# Interface mutations in a nanobody against a cyanobacterial serine/threonine kinase

The starting design was a nanobody modelled against helices and loops of a serine/threonine kinase from Cyanobacteriota, using all three complementarity-determining regions (CDRs) and part of its framework.

Target, possibly a single domain: MSEVVLLSDVGADYTKLRALLVASQWKEADEETGRIMLDIADREKEGYLDSDAIKKFPCTDLRTLDELWVGYSKGQFGFSVQRRIYEEVGKDFTKMCDRIGWRQAGNWLNYSSLIFDTNAPLGHLPGGGWIGSFSGLGGIGVMSSWWYSYLASRLEKCNI

Starting design: QVQLVETGGGLVQPGGSLRLSCTASGFTVSKSLMNWVRQAPGKGLEWLSGIEPRNGNTYYADSVKGRFTISRDNAKNTLYLQMNSLQPDDTAVYFCAKVVPRYDDDGGYYGPKFYWGQGTQVTVSS

This is the structural model for those sequences.
């Protein structure tokens, strides 16, 4: 089985993330994904990616992140999986979240309530807080709708 | 020390308006991602609106878009929420919130932490 090639436009180190994904440590991998993205975007102090950071996020690094998640989850998880579902539901964030399990019975899940297991819904991960979602403020979807529209646009421009 | 104080809540009739204020100390509002959230009786927290640091881009939940307006006054280090066309289901405690990162001792990111104030009660009733 082919390994994911760890390419980066900015010298980011993906070896820890890969090791976590190989070991099926999904929660830790989600948290490491967030750390890497914040580091690449120079937003570690802020703790979130603003619209300016997302618009210029390196395509190579987004692809590496997606390929790691898709590859080691056997197609279950990844930004590209989430974007495909987003488009299938007419670019409606709330409907995407119902489908991928960030929302259940009309209620946004807290980060701690996510399923860090491959039996989670298709596209459930990555679900981390770096994307504007806030544990403890009413769930993963707090602020994520606007953030996600920028991420979806960036993924599209990067052909991911 | 980060401190947030929400004011401006009260009793208002359906269709009415209120302006909430959030006075911040210990940090600069214009350099932070600031948010309004609410909690209705018996429900979880609901995100309402956010304003990005520096560029000031604003965002709204569908449930309040067109009725609520987030703004800030950088000179007063204060965040506002103008609420118009209030309905009974807007009844809740309203909080402003600041996002900060959390890192472990090895530099591992494990999600945001939120600072918020005591909240201010808004009751919409005839």
């Amino acid at each position: 089985m082919s390994e994911v090639v760890l390419l980066s436009d900015v010298g980011a180190d993906y070896t820890k993330l890969r090791a976590l994904l190989v070991a099926s440590q999904w929660k830790e991998a989600d948290e490491e994904t967030g750390r890497i993205m914040l580091d690449i975007a120079d937003r570690e102090k802020e703790g979130y990616l603003d619209s300016d950071a997302i618009k210029k996020f390196p395509c190579t690094d987004l692809r590496t992140l997606d390929e790691l998640w898709v590859g080691y989850s056997k197609g279950q998880f990844g930004f590209s999986v989430q974007r495909r579902i987003y488009e299938e539901v007419g670019k409606d964030f709330t409907k995407m979240c119902d489908r991928i399990g960030w929302r259940q019975a009309g209620n946004w899940l807290n980060y701690s309530s996510l399923i860090f297991d491959t039996n989670a819904p298709l596209g459930h991960l990555p679900g981390g807080g770096w994307i504007g979602s806030f544990s403890g403020l009413g769930g993963i979807g707090v602020m994520s709708s606007w953030w996600y529209s920028y991420l979806a646009s960036r993924l599209e421009k990067c052909n991911i | 020390q980060v401190q947030l104080v929400e004011t401006g809540g009260g009793l208002v009739q359906p269709g009415g308006s209120l302006r909430l204020s959030c006075t911040a100390s210990g940090f600069t509002v214009s350099k932070s991602l600031m948010n309004w959230v609410r909690q209705a009786p018996g429900k979880g927290l609901e995100w309402l609106s956010g304003i990005e640091p520096r560029n000031g881009n604003t965002y709204y939940a569908d449930s309040v878009k067109g009725r609520f307006t987030i703004s800030r006054d950088n000179a007063k280090n204060t965040l506002y929420l103008q609420m118009n066309s209030l309905q009974p289901d807007d009844t809740a405690v309203y909080f402003c919130a600041k996002v900060v990162p959390r890192y472990d001792d090895d530099g591992g990111y494990y999600g945001p932490k939120f600072y918020w104030g005591q909240g201010t009660q808004v009751t919409v009733s005839s």

Numbering is sequential along each chain, and residues belong to the nanobody unless labelled as the target's. In CDR1, Leu33 rested on target Tyr48 and Met143, while Glu52 and Asn57 of CDR2 hydrogen-bonded to target Ser51. CDR3 placed Pro101 against target Glu46 and Gly47, Tyr103 against target Glu44, and Tyr109 against target Arg35, Leu38 and Trp130. Framework residues covered a hydrophobic patch that included target Leu137, Met143 and Trp146.

All structures and changes in binding came from prediction, not experiment. Each candidate was compared with its parent sequence, the best design up to that point.

## 1. S30R, P101F and Y103R

Combining S30R, P101F and Y103R left predicted binding about the same, and the parent sequence stayed. In a shifted pose, Phe101 reached target Tyr48, Gly132 and Phe134. Arg103 hydrogen-bonded to the target backbone at Glu31, whereas tyrosine had done so at target Glu44. Arg30 made no lasting contact.

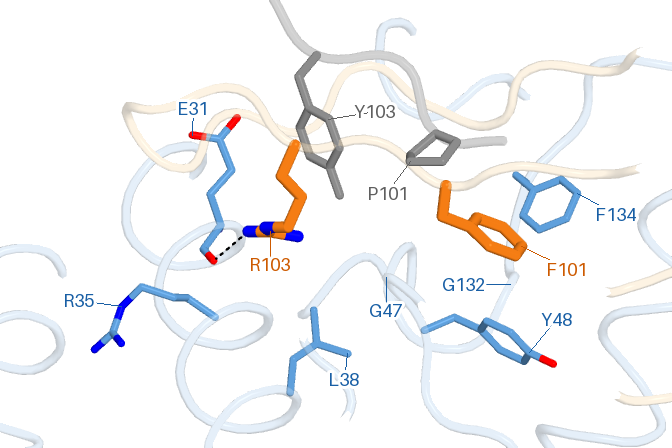
P101F and Y103R near target Glu31, Tyr48 and Phe134, with old side chains gray, new ones orange and target residues blue. The close-ups each come from a single predicted structure, whose polar contacts are dashed; the text goes by what most predictions agree on, which may be fewer bonds.

## 2. P53A and Y103R

The candidate with P53A and Y103R came out level in the prediction and was set aside. The Ala53 backbone gained a hydrogen bond to target Tyr48, but Arg103 only grazed target Glu44, so the effects may have cancelled.

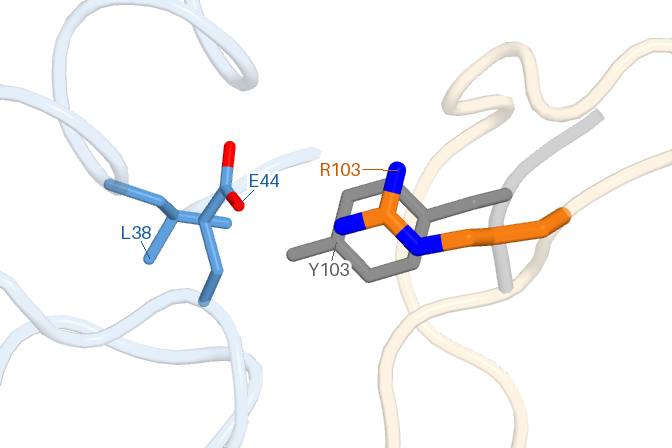
Y103R with target Leu38 and Glu44.

## 3. P101F

P101F alone gave a predicted gain and entered the parent sequence. Phenylalanine kept proline's contact with target Gly47 and exchanged target Glu46 for target Tyr48 and Phe134, aromatic partners that probably suited its ring. The pose also shifted, bringing Tyr103 into a hydrogen bond with the backbone of target Gly47. The accompanying mutations in candidate 1 had apparently masked this benefit.

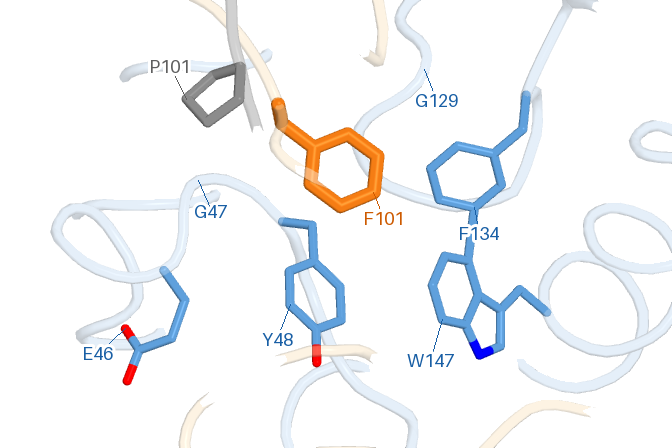
P101F among target Glu46, Gly47, Tyr48 and Phe134.

## 4. G107N, Y109N and F114Y

With G107N, Y109N and F114Y, the design came out behind in the prediction. Tyr109 had lain against target Tyr111 and Gly129, whereas neither new asparagine held a contact. The ring at 114 moved from target Ile140 to target Leu137 as the pose changed. Losing the broad face of Tyr109 was a plausible cause, though not isolated here.

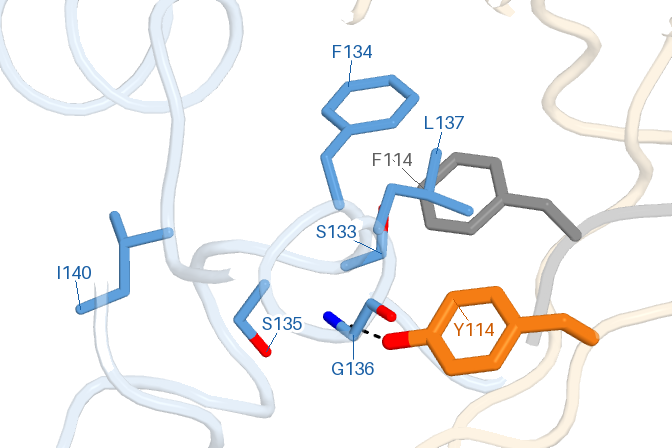
F114Y beside target Phe134, Leu137 and Ile140.

## 5. V99L and Y103R

V99L together with Y103R produced a predicted loss. The longer Leu99 reached target Met143, but Arg103 gave up tyrosine's packing and hydrogen bond at target Gly47. That may have outweighed the added hydrophobic contact.

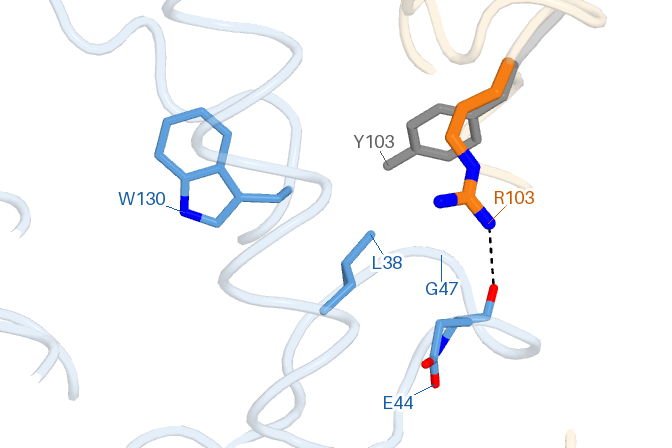
Y103R near target Leu38, Gly47 and Trp130.

## 6. L33E and Y109H

The L33E and Y109H candidate fell far behind in the prediction. Glu33 still met target Tyr48 but lost leucine's contact with target Trp147, and His109 no longer lay on target Tyr111 and Gly129. The pose moved and CDR2 lost contacts too. Both a charge among hydrophobic side chains and the smaller ring at 109 could have been costly.

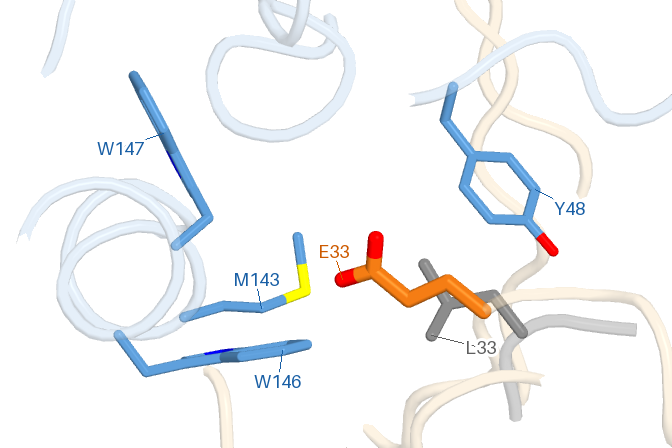
L33E among target Tyr48, Met143, Trp146 and Trp147.

## 7. K31E and P53A

K31E with P53A came out ahead in the prediction, and both were carried forward. Proline's packing against target Tyr48 gave way to a backbone hydrogen bond, plausibly because alanine has the amide hydrogen that proline lacks. Nanobody position 31 had no stable contact before or after, but a contribution from its charge reversal could not be excluded.

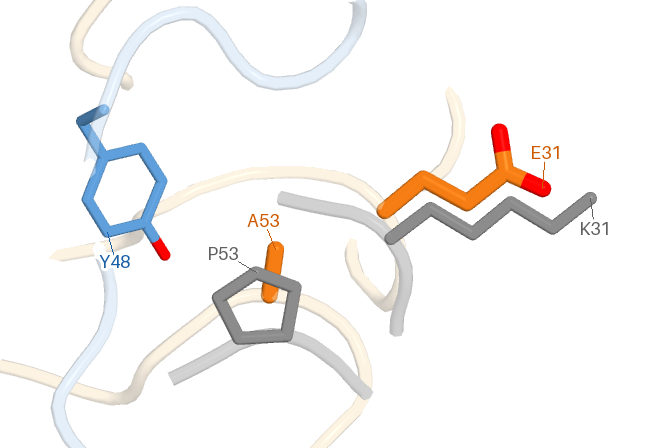
P53A and K31E, shown with target Tyr48.

## 8. R54H and F101W

Introducing R54H and F101W led to a predicted loss. His54 replaced arginine's salt bridge to target Glu46 with a hydrogen bond and packing. Trp101 left target Tyr48 for target Leu38, Tyr111, Gly129 and Trp130, while Tyr103 lost its hold on target Gly47. The larger ring may have made its contacts at its neighbours' expense.

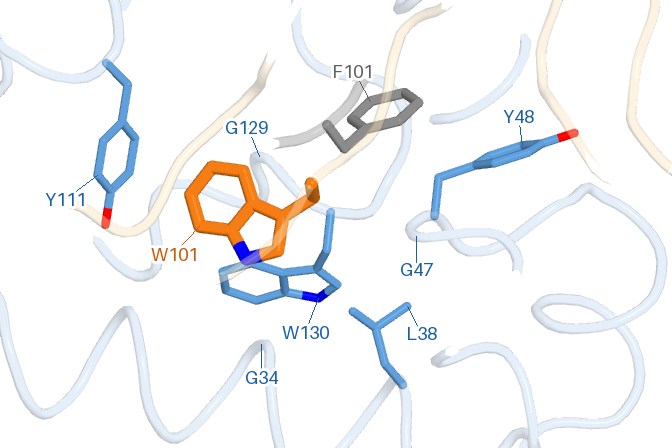
F101W among target Leu38, Tyr48, Tyr111 and Trp130.

## 9. E52F, F101Y and P112S

E52F, F101Y and P112S together caused a large predicted loss. The complex could not be modelled reliably, so no new contacts could explain it. In the parent sequence, Glu52 had hydrogen-bonded to target Ser51 and Trp147, which a phenylalanine side chain cannot do.

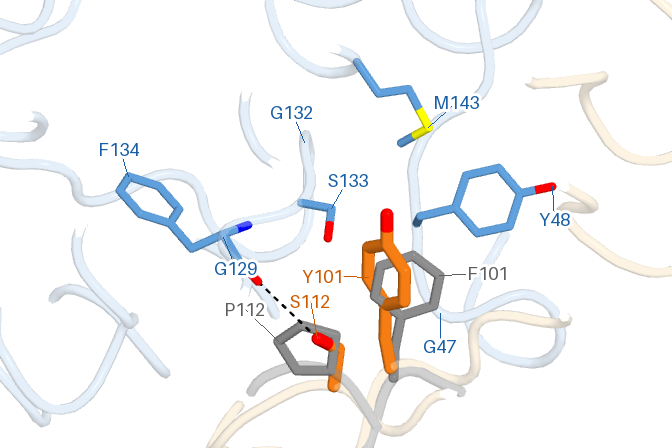
F101Y and P112S with target Tyr48, Ser133 and Phe134.

## 10. R54G and F101P

Pairing R54G with the reversion F101P put the design far behind in the prediction. Glycine removed the salt bridge to target Glu46, and proline gave up target Tyr48 and Ser133. Tyr103 returned to target Glu44 in the altered pose, suggesting that Phe101 had helped position the rest of CDR3.

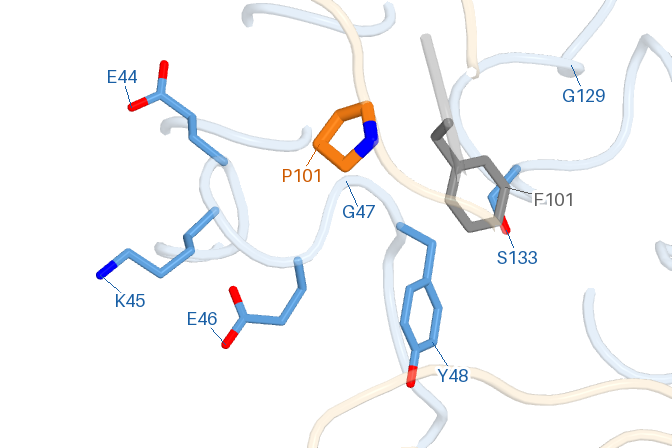
F101P near target Glu44, Glu46, Gly47 and Tyr48.

## 11. N57V

N57V made little difference to predicted binding and was not kept. Valine lost asparagine's hydrogen bond to target Ser51. That bond seemed dispensable, perhaps because Glu52 and Tyr59 also engaged the serine.

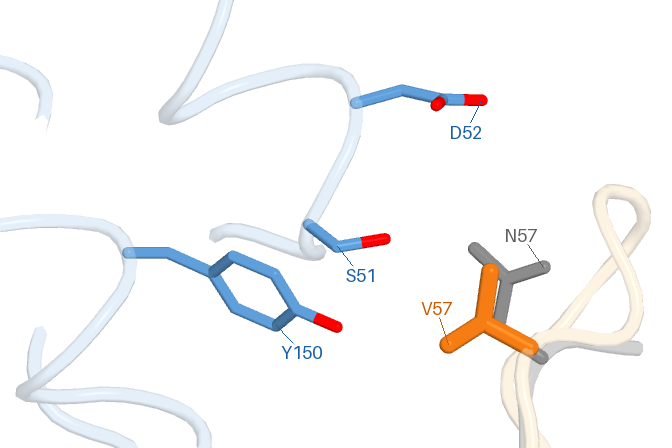
N57V beside target Ser51, Asp52 and Tyr150.

## 12. Y103R

On its own, Y103R came out behind in the prediction. Tyrosine had rested on target Leu38 and Gly47 and hydrogen-bonded to the latter's backbone. Arginine bonded instead to the backbone of target Glu31, which apparently did not make up for those contacts.

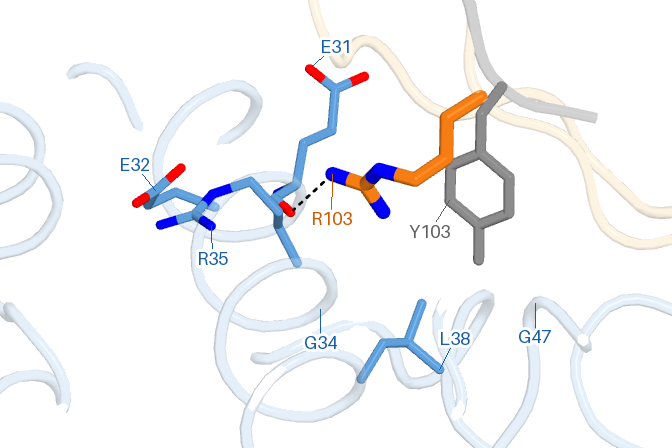
Y103R with target Glu31, Leu38 and Gly47.

## 13. Y103L and G108A

For Y103L with G108A, the predicted loss was large. Leu103, lacking a polar group, lay against target Glu44 instead of target Leu38 and Gly47, and Ala108 only brushed target Arg35. Tyr109 also lost its hydrogen bonds to target Glu31 and Gly129, possibly because replacing the adjacent glycine constrained the loop.

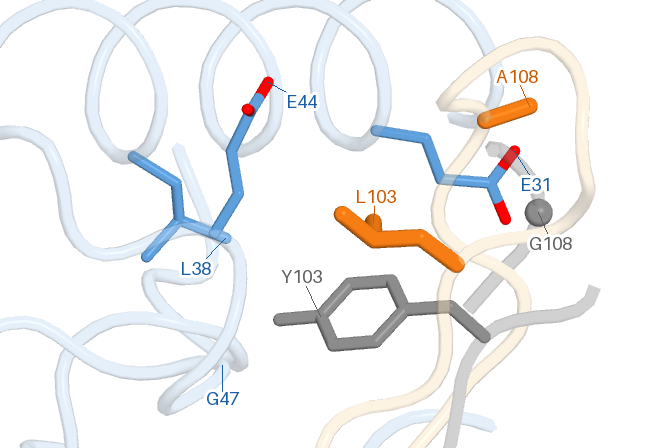
Y103L and G108A near target Glu31, Leu38, Glu44 and Gly47.

## 14. Y109R

The single mutation Y109R left the candidate far behind in the prediction. Arginine scarcely reached target Tyr111 and kept neither hydrogen bond to target Glu31 and Gly129. Tyr103 also parted from target Gly47, so the flat ring at 109 probably supported the loop as well as packing against the target.

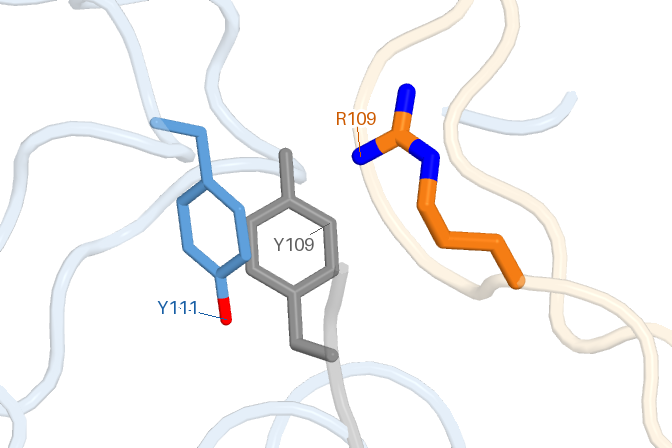
Y109R beside target Tyr111.

## 15. R54S, F101P and Y103K

The combination of R54S, F101P and Y103K brought a large predicted loss. Ser54 could not form the salt bridge to target Glu46, Pro101 retained only target Gly47, and Lys103 found no stable partner. The pose shifted and Tyr109 left target Tyr111, so the damage was probably spread over several positions.

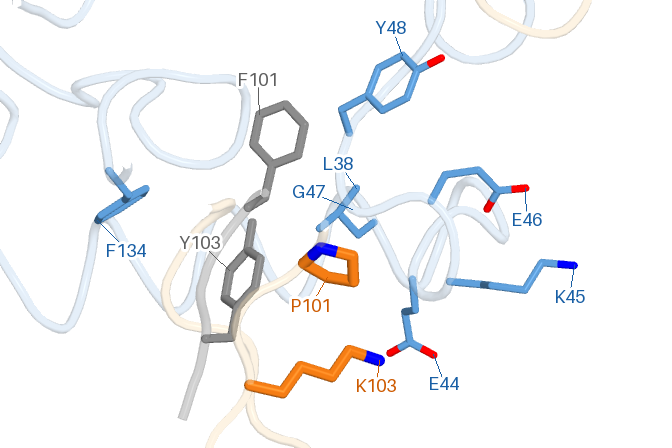
F101P and Y103K near target Leu38, Gly47 and Tyr48.

## 16. P112F

P112F came out behind in the prediction. Proline had only skimmed target Ser133 to Ser135, whereas phenylalanine settled on target Gly136 and Leu137. However, Tyr109 lost its packing and hydrogen bond at target Gly129. Proline may have been more useful for loop shape than for direct contact.

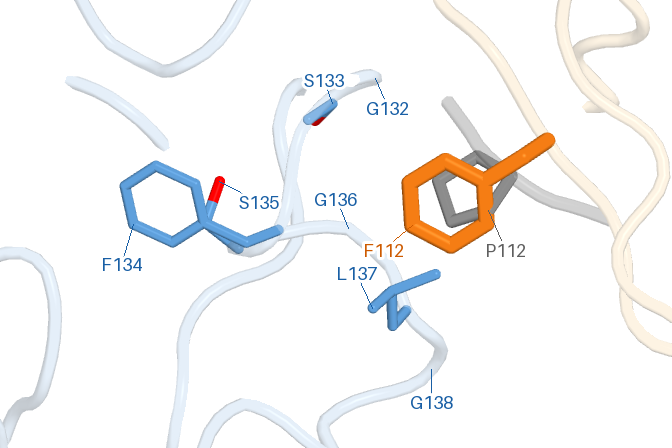
P112F along the target loop from Gly132 to Gly138.

## 17. Y59N, Y103R and D106S

Y59N, Y103R and D106S jointly gave a predicted gain, and all entered the parent sequence. This time Arg103 lay against target Leu38 and hydrogen-bonded to the backbones of target Gly47 and Gly129, an arrangement suited to a long side chain with several donors. Asn59 kept contact with target Trp146 but gave up target Ser51 and Tyr150, while Asn57 gained a bond to target Asp52. Position 106 remained without a stable contact. Since Y103R alone had been a predicted loss, one or both companions may have helped arginine fit or contributed separately.

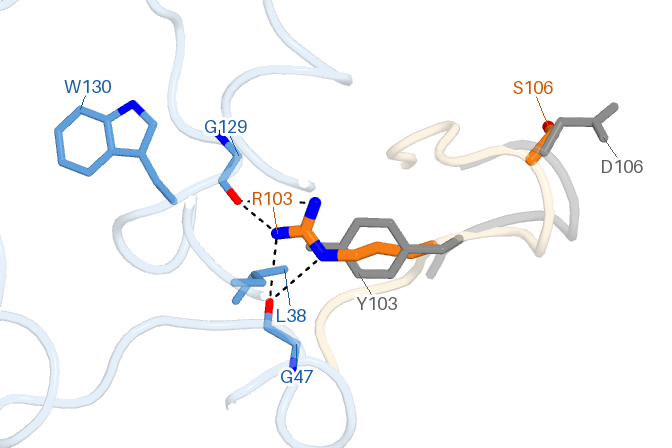
Y103R and D106S with target Leu38, Gly47, Gly129 and Trp130.

## 18. F101M and G111K

F101M plus G111K resulted in a predicted loss. Methionine kept target Gly47 and Tyr48 but lost target Gly132 and Ser133, and nanobody Lys111 found no lasting partner. Tyr109 also lost its backbone bond to target Glu31. Removing either the ring or the flexible glycine could have been responsible.

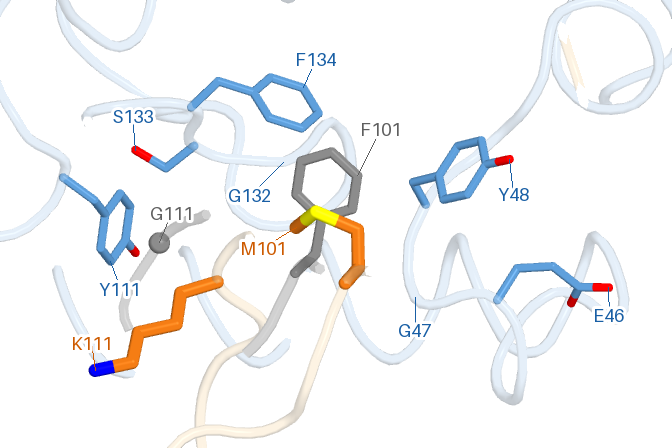
F101M and G111K near target Tyr48, Tyr111, Gly132 and Ser133.

## Final design and target preferences

Candidate 17 was the best design and came out far ahead of the start in the prediction. It carried K31E, P53A, Y59N, P101F, Y103R and D106S.

Final design: QVQLVETGGGLVQPGGSLRLSCTASGFTVSESLMNWVRQAPGKGLEWLSGIEARNGNTNYADSVKGRFTISRDNAKNTLYLQMNSLQPDDTAVYFCAKVVFRRDDSGGYYGPKFYWGQGTQVTVSS

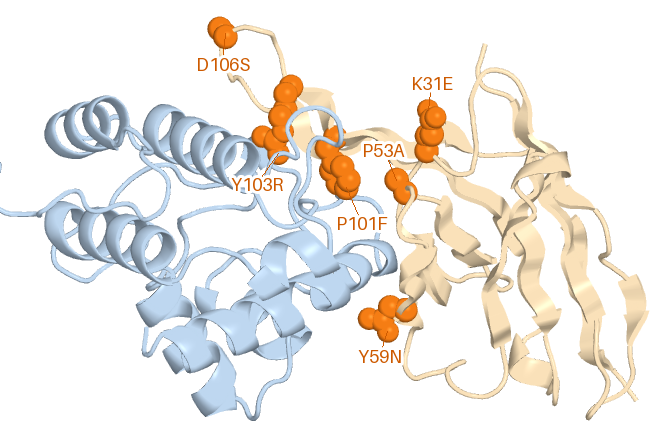
The final complex, with the target pale blue, the nanobody pale orange and side chains that differ from the start as orange spheres.

The predictions most clearly favored two aromatic side chains in CDR3: Phe101 against target Gly47 and Tyr48, and Tyr109 against target Tyr111 and Gly129. Position 103 did best when it both rested on target Leu38 and hydrogen-bonded to the backbone of target Gly47. Tyrosine did this, but arginine did so only alongside Y59N and D106S.

In CDR2, the favored designs had Glu52 accepting hydrogen bonds from target Ser51 and Trp147, alanine at 53, and a positive Arg54 opposite target Glu46, although none of these was tested alone. Hydrophobic Leu33, Trp47 and Phe114 covered the target surface around Met143, Trp146 and Trp147.

The predictions argued against replacing Tyr109 or putting a bulky ring at 112. Less directly, combined mutations argued against a charge at 33, proline, methionine or tryptophan at 101, and the removal of CDR3 glycines. New contacts tended not to help when they loosened those of Tyr103 or Tyr109.